Substitutions in a minibinder against a bacterial GAF domain-containing protein

The surface this binder covers is made of a helix near the target's N-terminus, an alanine-rich strand, and the proline- and glycine-rich loop that follows it. It is largely nonpolar, with a few polar and charged side chains. The target is a bacterial GAF domain-containing protein, possibly just one domain of it, and the binder has 82 residues. All structures and binding effects here come from computation, and none has been measured at the bench.

Target sequence: MKTRGNGAQEPSGLDLIRIVSDFAADSGTIHFLGEDGLLHLAAATPGIPDVVLATIRTIPVGKGMAGLAVERKAPVNACNLQTDTSGDVRAGAKATGLAGSIVVPIFDGDAAVGALGVANRAERTFKDDEIARLIEEGRRLATARTSLSGKN

Starting binder: NIIKGYYYAENAMLARNKDEKKIEKLKKELEANGYAAIIFKDYSLDSDDPKARDWVLLVVKKDGSEPDDKHFTDKDFTYSPV

Folding the sequences together gives this model.
Amino acid sequence: MKTRGNGAQEPSGLDLIRIVSDFAADSGTIHFLGEDGLLHLAAATPGIPDVVLATIRTIPVGKGMAGLAVERKAPVNACNLQTDTSGDVRAGAKATGLAGSIVVPIFDGDAAVGALGVANRAERTFKDDEIARLIEEGRRLATARTSLSGKN
Amino acid sequence: NIIKGYYYAENAMLARNKDEKKIEKLKKELEANGYAAIIFKDYSLDSDDPKARDWVLLVVKKDGSEPDDKHFTDKDFTYSPV
């Protein structure tokens, strides 16, 4: 991590790859709340179509799985994005070809400051211990982000 | 390049093969050697292009160090750095 402006201020890429791999998931995303009150995409695994990336670059709080996770301060899951009828899933998420998905809030203390999502191409229900581990990974992401900002 | 932007990681390697099972096998072997690895399909290619069906493995060492070249010699795969 040598230079600003090439992802050095976004410590999330390597961390996201490790998280997705460790959870045997196929894809993942990280969003953080900006000063404008919107969730901004900070990292995504490869394989998400460019048109989908464009639609998830910013997400209002309360919209989609990521926006709902932040609003609710609680995990939001779908065992199959392709067949979900809950209303929690935005149409763009279905274009990914992914099925089992969960988004957890990223906490800084008691505040939800972002959203960490993982998904599989197959149906999946994430277990309570996996959800707890994802939330802990989210806390590390928030801490790492603050440390990088503080060093500038 | 769809690797850049949001998921760039220093010292990442890509491996490509049309056979998902070969990619899954390589993933397991690399994970046993301290790598994190993610399987994906490259949606940046034209959907009508047969190459859009290639399976790709994104590989990084968990400690962030450079990949060991000896782990990327199997000629069944096309390797490239990010």
């Amino acid at each position: 991590m040598k230079t600003r402006g090439n992802g050095a201020q976004e410590p999330s890429g390597l961390d996201l790859i490790r998280i997705v791999s460790d959870f045997a998931a196929d894809s993942g995303t990280i969003h953080f709340l900006g000063e404008d009150g919107l969730l901004h995409l900070a990292a995504a695994t490869p394989g998400i179509p460019d048109v989908v990336l464009a639609t998830i670059r910013t997400i209002p709080v309360g919209k989609g799985m990521a926006g709902l996770a932040v609003e609710r301060k609680a995990p939001v899951n779908a065992c199959n994005l392709q067949t979900d009828t809950s209303g929690d899933v935005r149409a763009g998420a279905k274009a990914t070809g992914l099925a089992g998905s969960i988004v957890v809030p990223i906490f800084d203390g008691d505040a939800a400051v972002g959203a960490l999502g993982v998904a599989n191409r197959a149906e999946r229900t994430f277990k309570d211990d996996e959800i707890a581990r994802l939330i802990e990974e989210g806390r590390r992401l928030a801490t790492a982000r603050t440390s990088l900002s503080g060093k500038n | 390049n769809i690797i850049k932007g949001y998921y760039y990681a220093e010292n990442a390697m890509l491996a490509r093969n049309k056979d998902e099972k070969k990619i899954e096998k390589l993933k397991k072997e690399l994970e046993a050697n301290g790598y994190a690895a993610i399987i994906f399909k490259d949606y940046s290619l034209d959907s009508d292009d047969p190459k859009a069906r290639d399976w790709v493995l994104l590989v990084v060492k968990k400690d962030g160090s450079e990949p060991d070249d000896k782990h990327f010699t199997d000629k069944d795969f096309t390797y490239s750095p990010v």

At the outset, binder Y6 and Y7 lie along the target's strand and the start of its loop, with a backbone hydrogen bond from Y6 to target A44. Binder A36, I38, L58, V60 and K62 meet the helix, while binder F40 and Y43 cover the loop. Each mutant is built on the working design, meaning the best so far, and compared with it.

The first mutant, G5Y, ranks far lower. Binder G5 sits in a loop and has no stable target contact, and with tyrosine there the binder cannot be placed with confidence. Glycine may allow a backbone turn, or leave space, that a bulky ring cannot, though the contacts do not settle this.

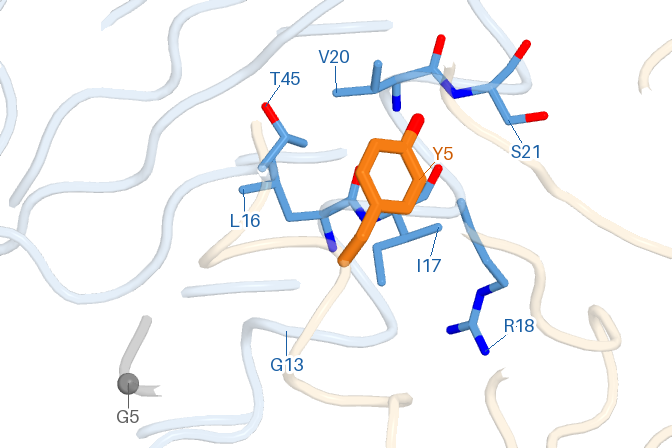
G5Y laid onto the earlier pose near target I17, R18 and S21, with the old side chain gray, the new one orange and target residues blue. Throughout, dashed lines are the polar contacts of just the one model drawn; a bond that most other predictions lack is treated as absent in the text.

E31L is predicted to strengthen binding. The glutamate, on the binder's first helix, hydrogen bonds to target S21, whereas leucine only grazes it. Meanwhile binder I38 trades its packing on target I17 for S21. The hydrogen bond is evidently dispensable, perhaps because holding a charge beside a largely nonpolar patch costs more than the bond returns. E31L enters the working design.

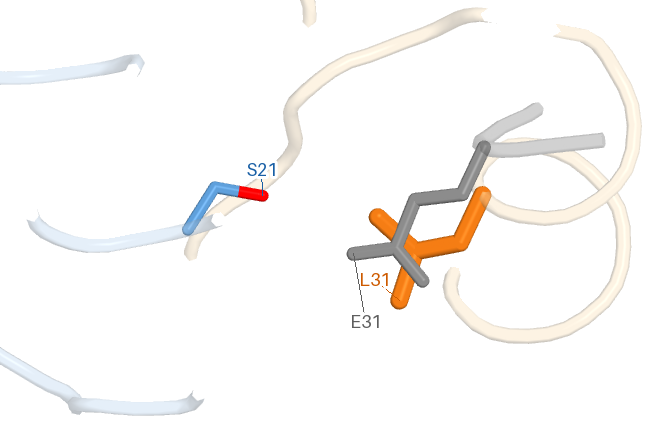
E31L beside target S21.

E10K/I38A is predicted to be severely damaging. Binder E10, in a loop, only brushes target K2, but binder I38, on the fourth strand, rests against target V20, S21 and T45. The mutant has no reliable pose. Alanine would leave a hollow between the target's helix and loop, a plausible cause, although the charge reversal cannot be excluded.

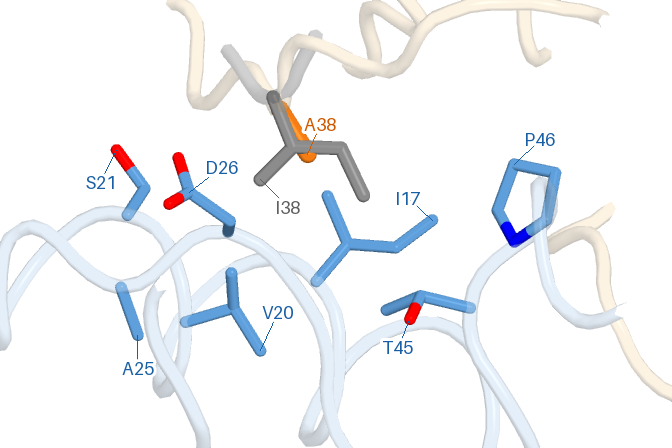
I38A with target I17, V20, S21 and T45.

With Y6I/I38K, the design ranks much lower. Binder Y6 had lain along target L41 through A44, and I38 against V20, S21 and T45; now no convincing complex forms in the model. Lysine would bring a charge into a mostly nonpolar niche, which looks costly, but its effect is not separated from that of Y6I.

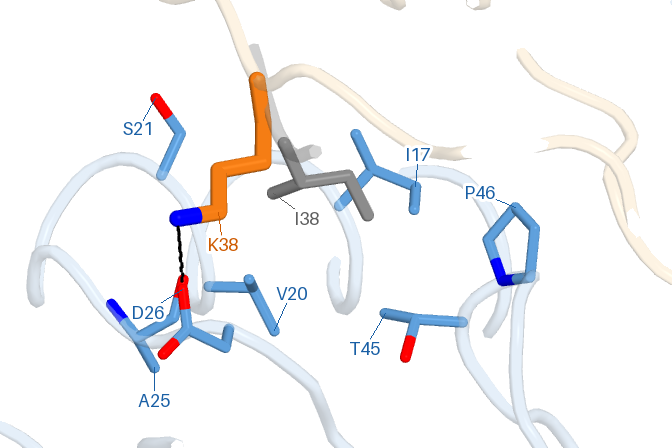
I38K with target I17, V20, S21 and T45.

A36I/I38N is predicted to weaken binding sharply. Binder A36 normally sits against target R18, two places along the strand from I38, and this mutant again lacks a dependable pose. Isoleucine may crowd the arginine, or the polar asparagine may be a poor partner for target V20. Either could be responsible, and the working design keeps both original residues.

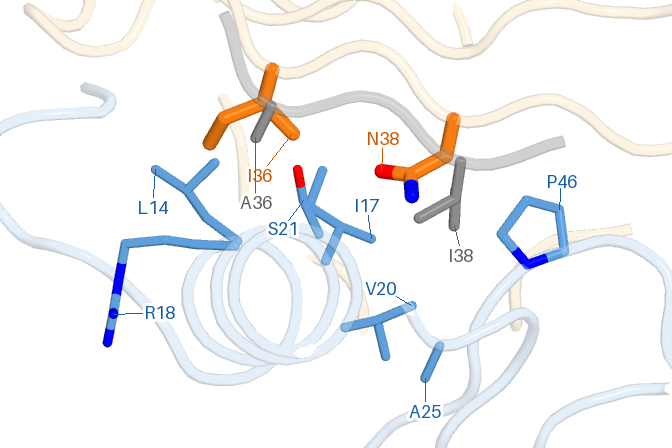
A36I/I38N with target I17, R18, V20 and S21.

Y6D is predicted to be tolerated, ranking about level with the working design. The tyrosine covers target L41, A42, A43 and A44, while aspartate just skims the three alanines. Since a small charged residue does as well, the ring's broad contact seems to bring little net benefit. The substitution is not carried forward.

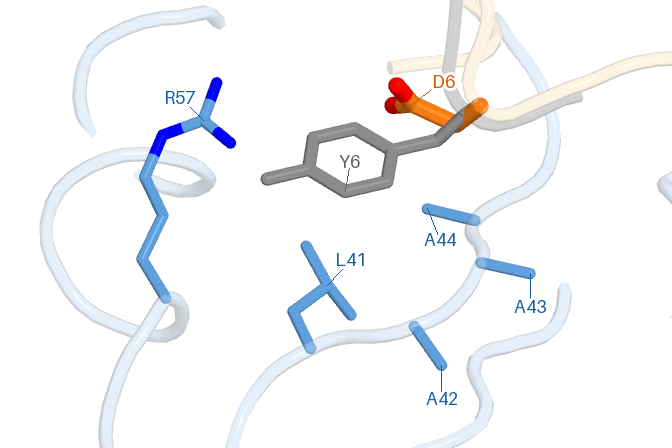
Y6D beside target L41, A42, A43 and A44.

For Y7W/K27Y, the prediction is much weaker binding. Binder Y7 lies against target T45 and P46, and binder K27, on the first helix, has no lasting target contact. The mutant's placement is uncertain. The larger indole may not fit against the loop, but the helix substitution could also disturb the binder itself.

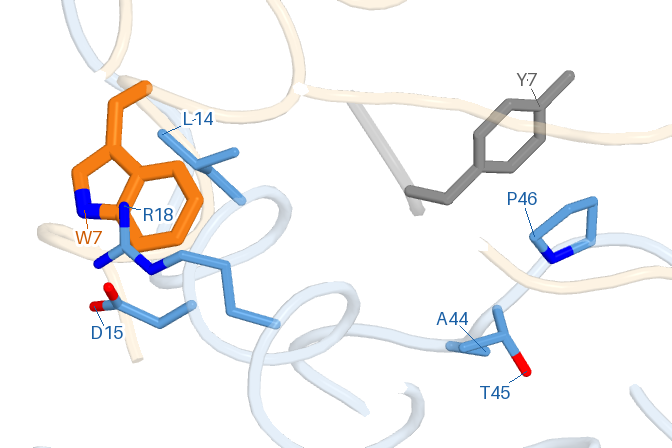
Y7W laid onto the earlier pose near target A44, T45 and P46.

Y6V/S80T ranks higher. Valine makes only light contact with target A42, A43 and A44, and binder position 80 stays off the target as either serine or threonine. The pose shifts, with binder I38 returning from target S21 to I17. Both new residues are beta-branched and occupy strands, where such side chains are generally at home, so the gain might come from a steadier binder. Neither can be credited alone, and both join the working design.

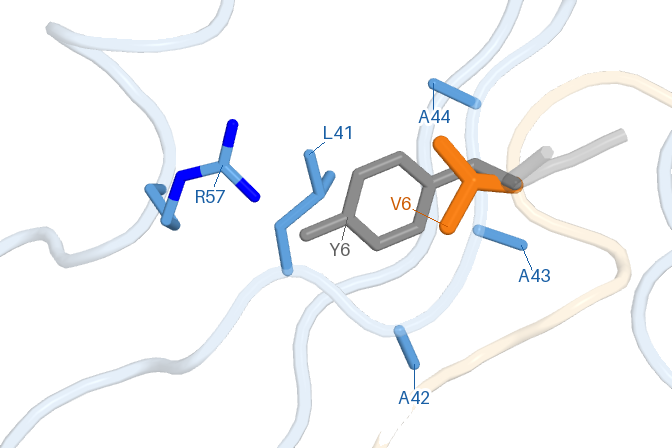
Y6V beside target L41, A42, A43 and A44.

L45E leaves predicted binding essentially unchanged. Neither side chain at this binder loop position makes a steady target contact. The pose moves and binder I38 switches from target I17 to S21, so that exchange is by itself a poor guide to ranking. Leucine stays.

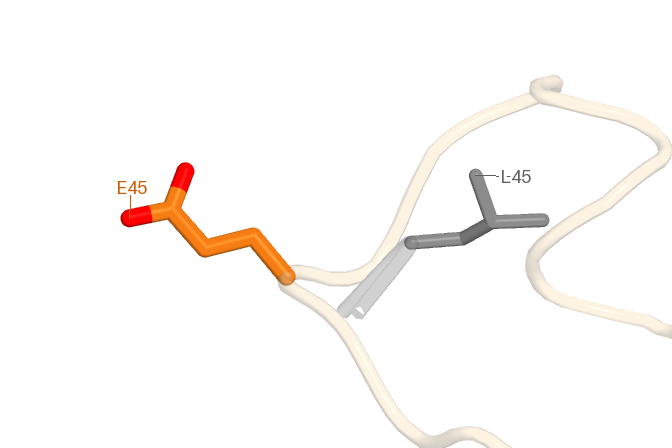
L45E, with the old binder laid onto the new pose and no target residue near enough to draw.

V6W is predicted to weaken binding. Tryptophan presses on target L41 and A42, where valine only brushed the alanines, and the pose shifts, again taking binder I38 from target I17 to S21. More contact at position 6 thus comes with a lower rank. Perhaps the indole is too large to lie along this strand without unsettling the rest of the interface.

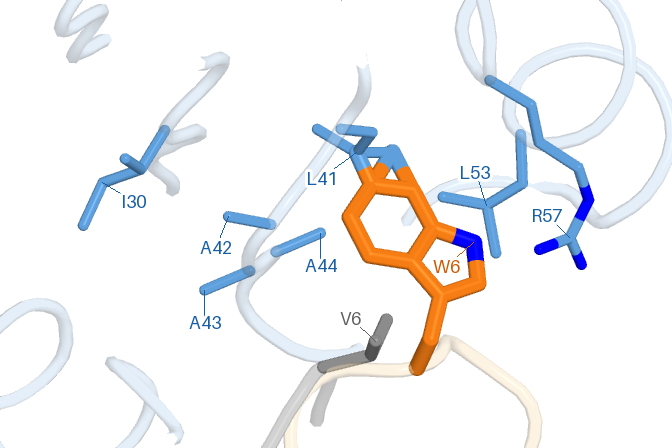
V6W with target L41, A42, A43, A44 and L53.

V6Y/A37S ranks far below the working design. Binder V6 touches the target's alanines lightly, and the backbone of binder A37 hydrogen bonds to target S21; the mutant yields no trustworthy pose. Tyrosine at position 6 was compatible with the earlier designs, which casts suspicion on the serine. It could perturb the strand that makes this bond, but it is never tested alone.

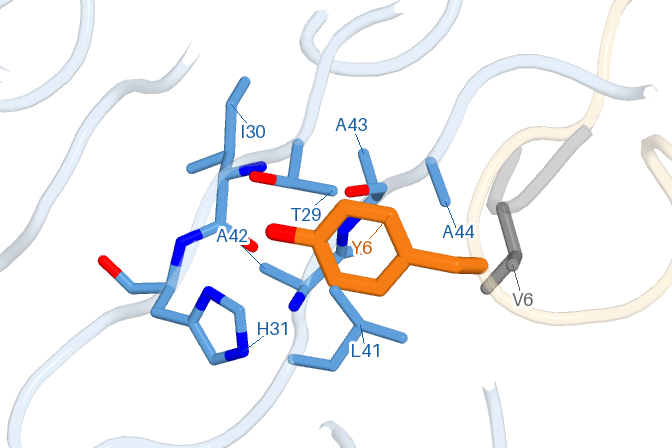
V6Y laid onto the earlier pose near target L41, A42, A43 and A44.

E10W is predicted to be neutral. In the working design, binder E10 lies against target G5 and N6 and hydrogen bonds to the N6 backbone, while tryptophan only grazes target A8 and Q9. As the pose shifts, binder I38 gains target S21 and P46, binder K62 gains packing on target R18, and binder Y7 loses target P46. These changes may cancel, and the target's N-terminal stretch looks like a loose partner. Glutamate is retained.

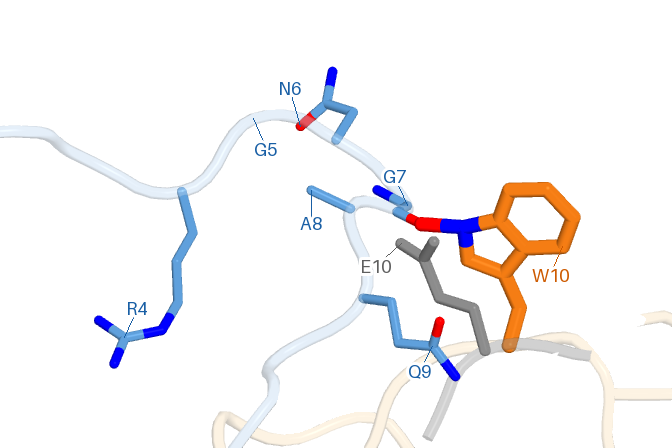
E10W beside target G5, N6, A8 and Q9.

With F40W, the ranking is about the same. Both rings lie on target P46 and G47, as suits an aromatic face meeting proline and exposed glycine backbone. The pose adjusts: binder Y8 picks up target K2, while binder Y7 leaves target P46 and binder I38 leaves target I17. There appears to be room for the larger ring but no reward, so phenylalanine remains.

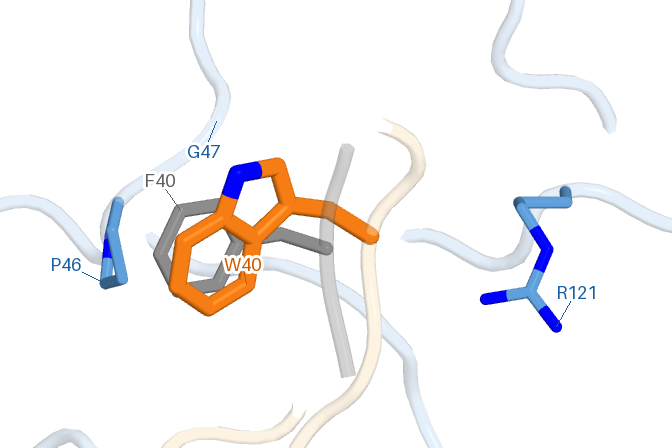
F40W with target P46, G47 and R121.

N1L/E20M is predicted to be advantageous. Binder position 1 has no steady target contact before or after, and position 20, on the first helix, only grazes target R121 as either glutamate or methionine. The pose shifts and binder K62 gains packing on target R18, but that also happened with E10W without benefit. The contacts do not explain the improvement or say which substitution supplies it. Both pass into the working design.

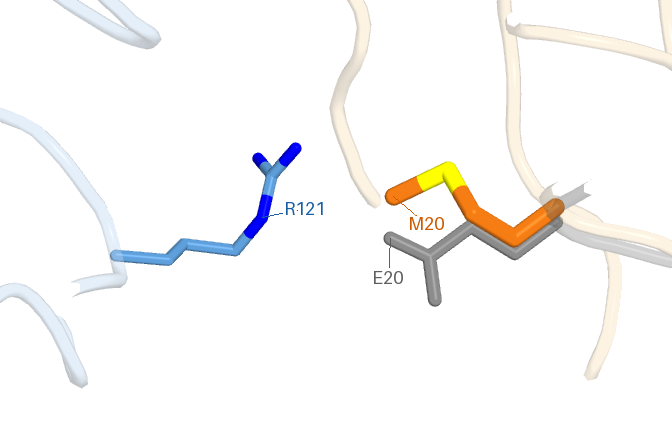
E20M beside target R121.

L58W is predicted to weaken binding greatly. Like leucine, tryptophan at this fifth-strand position contacts target I17 and P46. Elsewhere, however, the shifted pose pulls binder A36 off target R18 and binder Y43 off target G47 and P49. The larger side chain probably acts as a wedge, keeping its own contacts at the expense of those on both the helix and the loop.

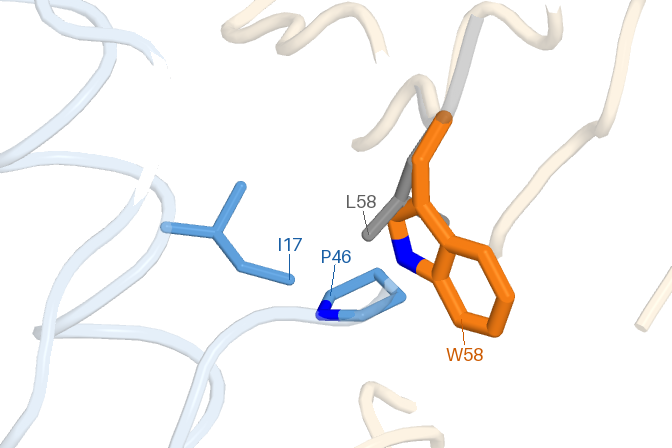
L58W with target I17 and P46.

V6Y/I38T ranks far lower. Binder V6 by now sits against target A43, A44 and L53, of which tyrosine keeps only A44. Binder I38 contacts target V20 and T45, and threonine keeps only V20. Threonine preserves the branching but is shorter and more polar, so it may fail to span the niche. Both positions lose contacts, and the blame cannot be divided.

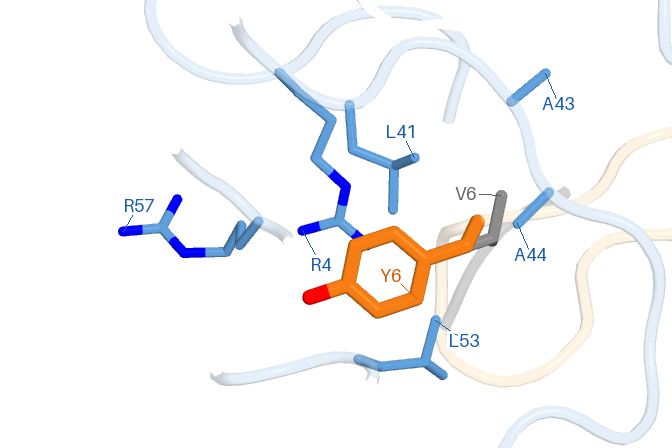
V6Y with target L41, A43, A44 and L53.

The best design overall carries N1L/Y6V/E20M/E31L/S80T. It ranks far above the starting binder, and its interface is predicted with confidence.

Final binder: LIIKGVYYAENAMLARNKDMKKIEKLKKELLANGYAAIIFKDYSLDSDDPKARDWVLLVVKKDGSEPDDKHFTDKDFTYTPV

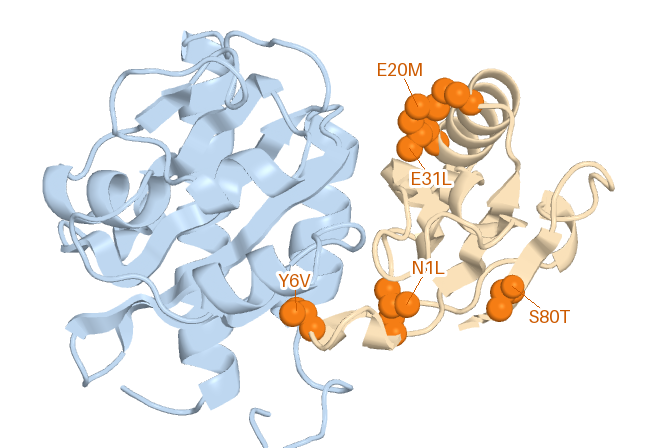
The whole final complex, with the target pale blue, the binder pale orange and side chains that differ from the start as orange spheres.

For this target, the predictions favor a core of moderately sized aliphatic side chains. Binder I38 meets target V20 and T45, L58 meets target I17 and P46, and V60 meets target L14 and I17. Keep leucine over tryptophan at 58, and keep isoleucine at 38: every mutant replacing it ranks far lower, though each carries a second substitution. Aromatic rings suit the target's loop, with phenylalanine or tryptophan at binder 40 over P46 and G47, and binder Y43 over G47 and P49.

The final model's polar contacts rely mostly on the binder's backbone: Y8 bonds to target L14, A37 to target S21, and I39 to target R121, against which binder W55 also rests. Binder K62 adds a backbone bond to target R18 and a salt bridge to target D22. These are worth preserving, though their individual contributions are untested.

Around this core, the predictions favor leucine over glutamate at binder 31, and a compact valine over tryptophan at binder 6, facing target A43, A44 and L53. Avoid tyrosine in place of binder G5, and be wary of enlarging binder Y7, A36 or A37, each changed only in a poorly ranked pair. Binder positions 10 and 45 appear permissive. Above all, added bulk or extra local contact is no assurance of stronger predicted binding if the rest of the binder must move to accommodate it.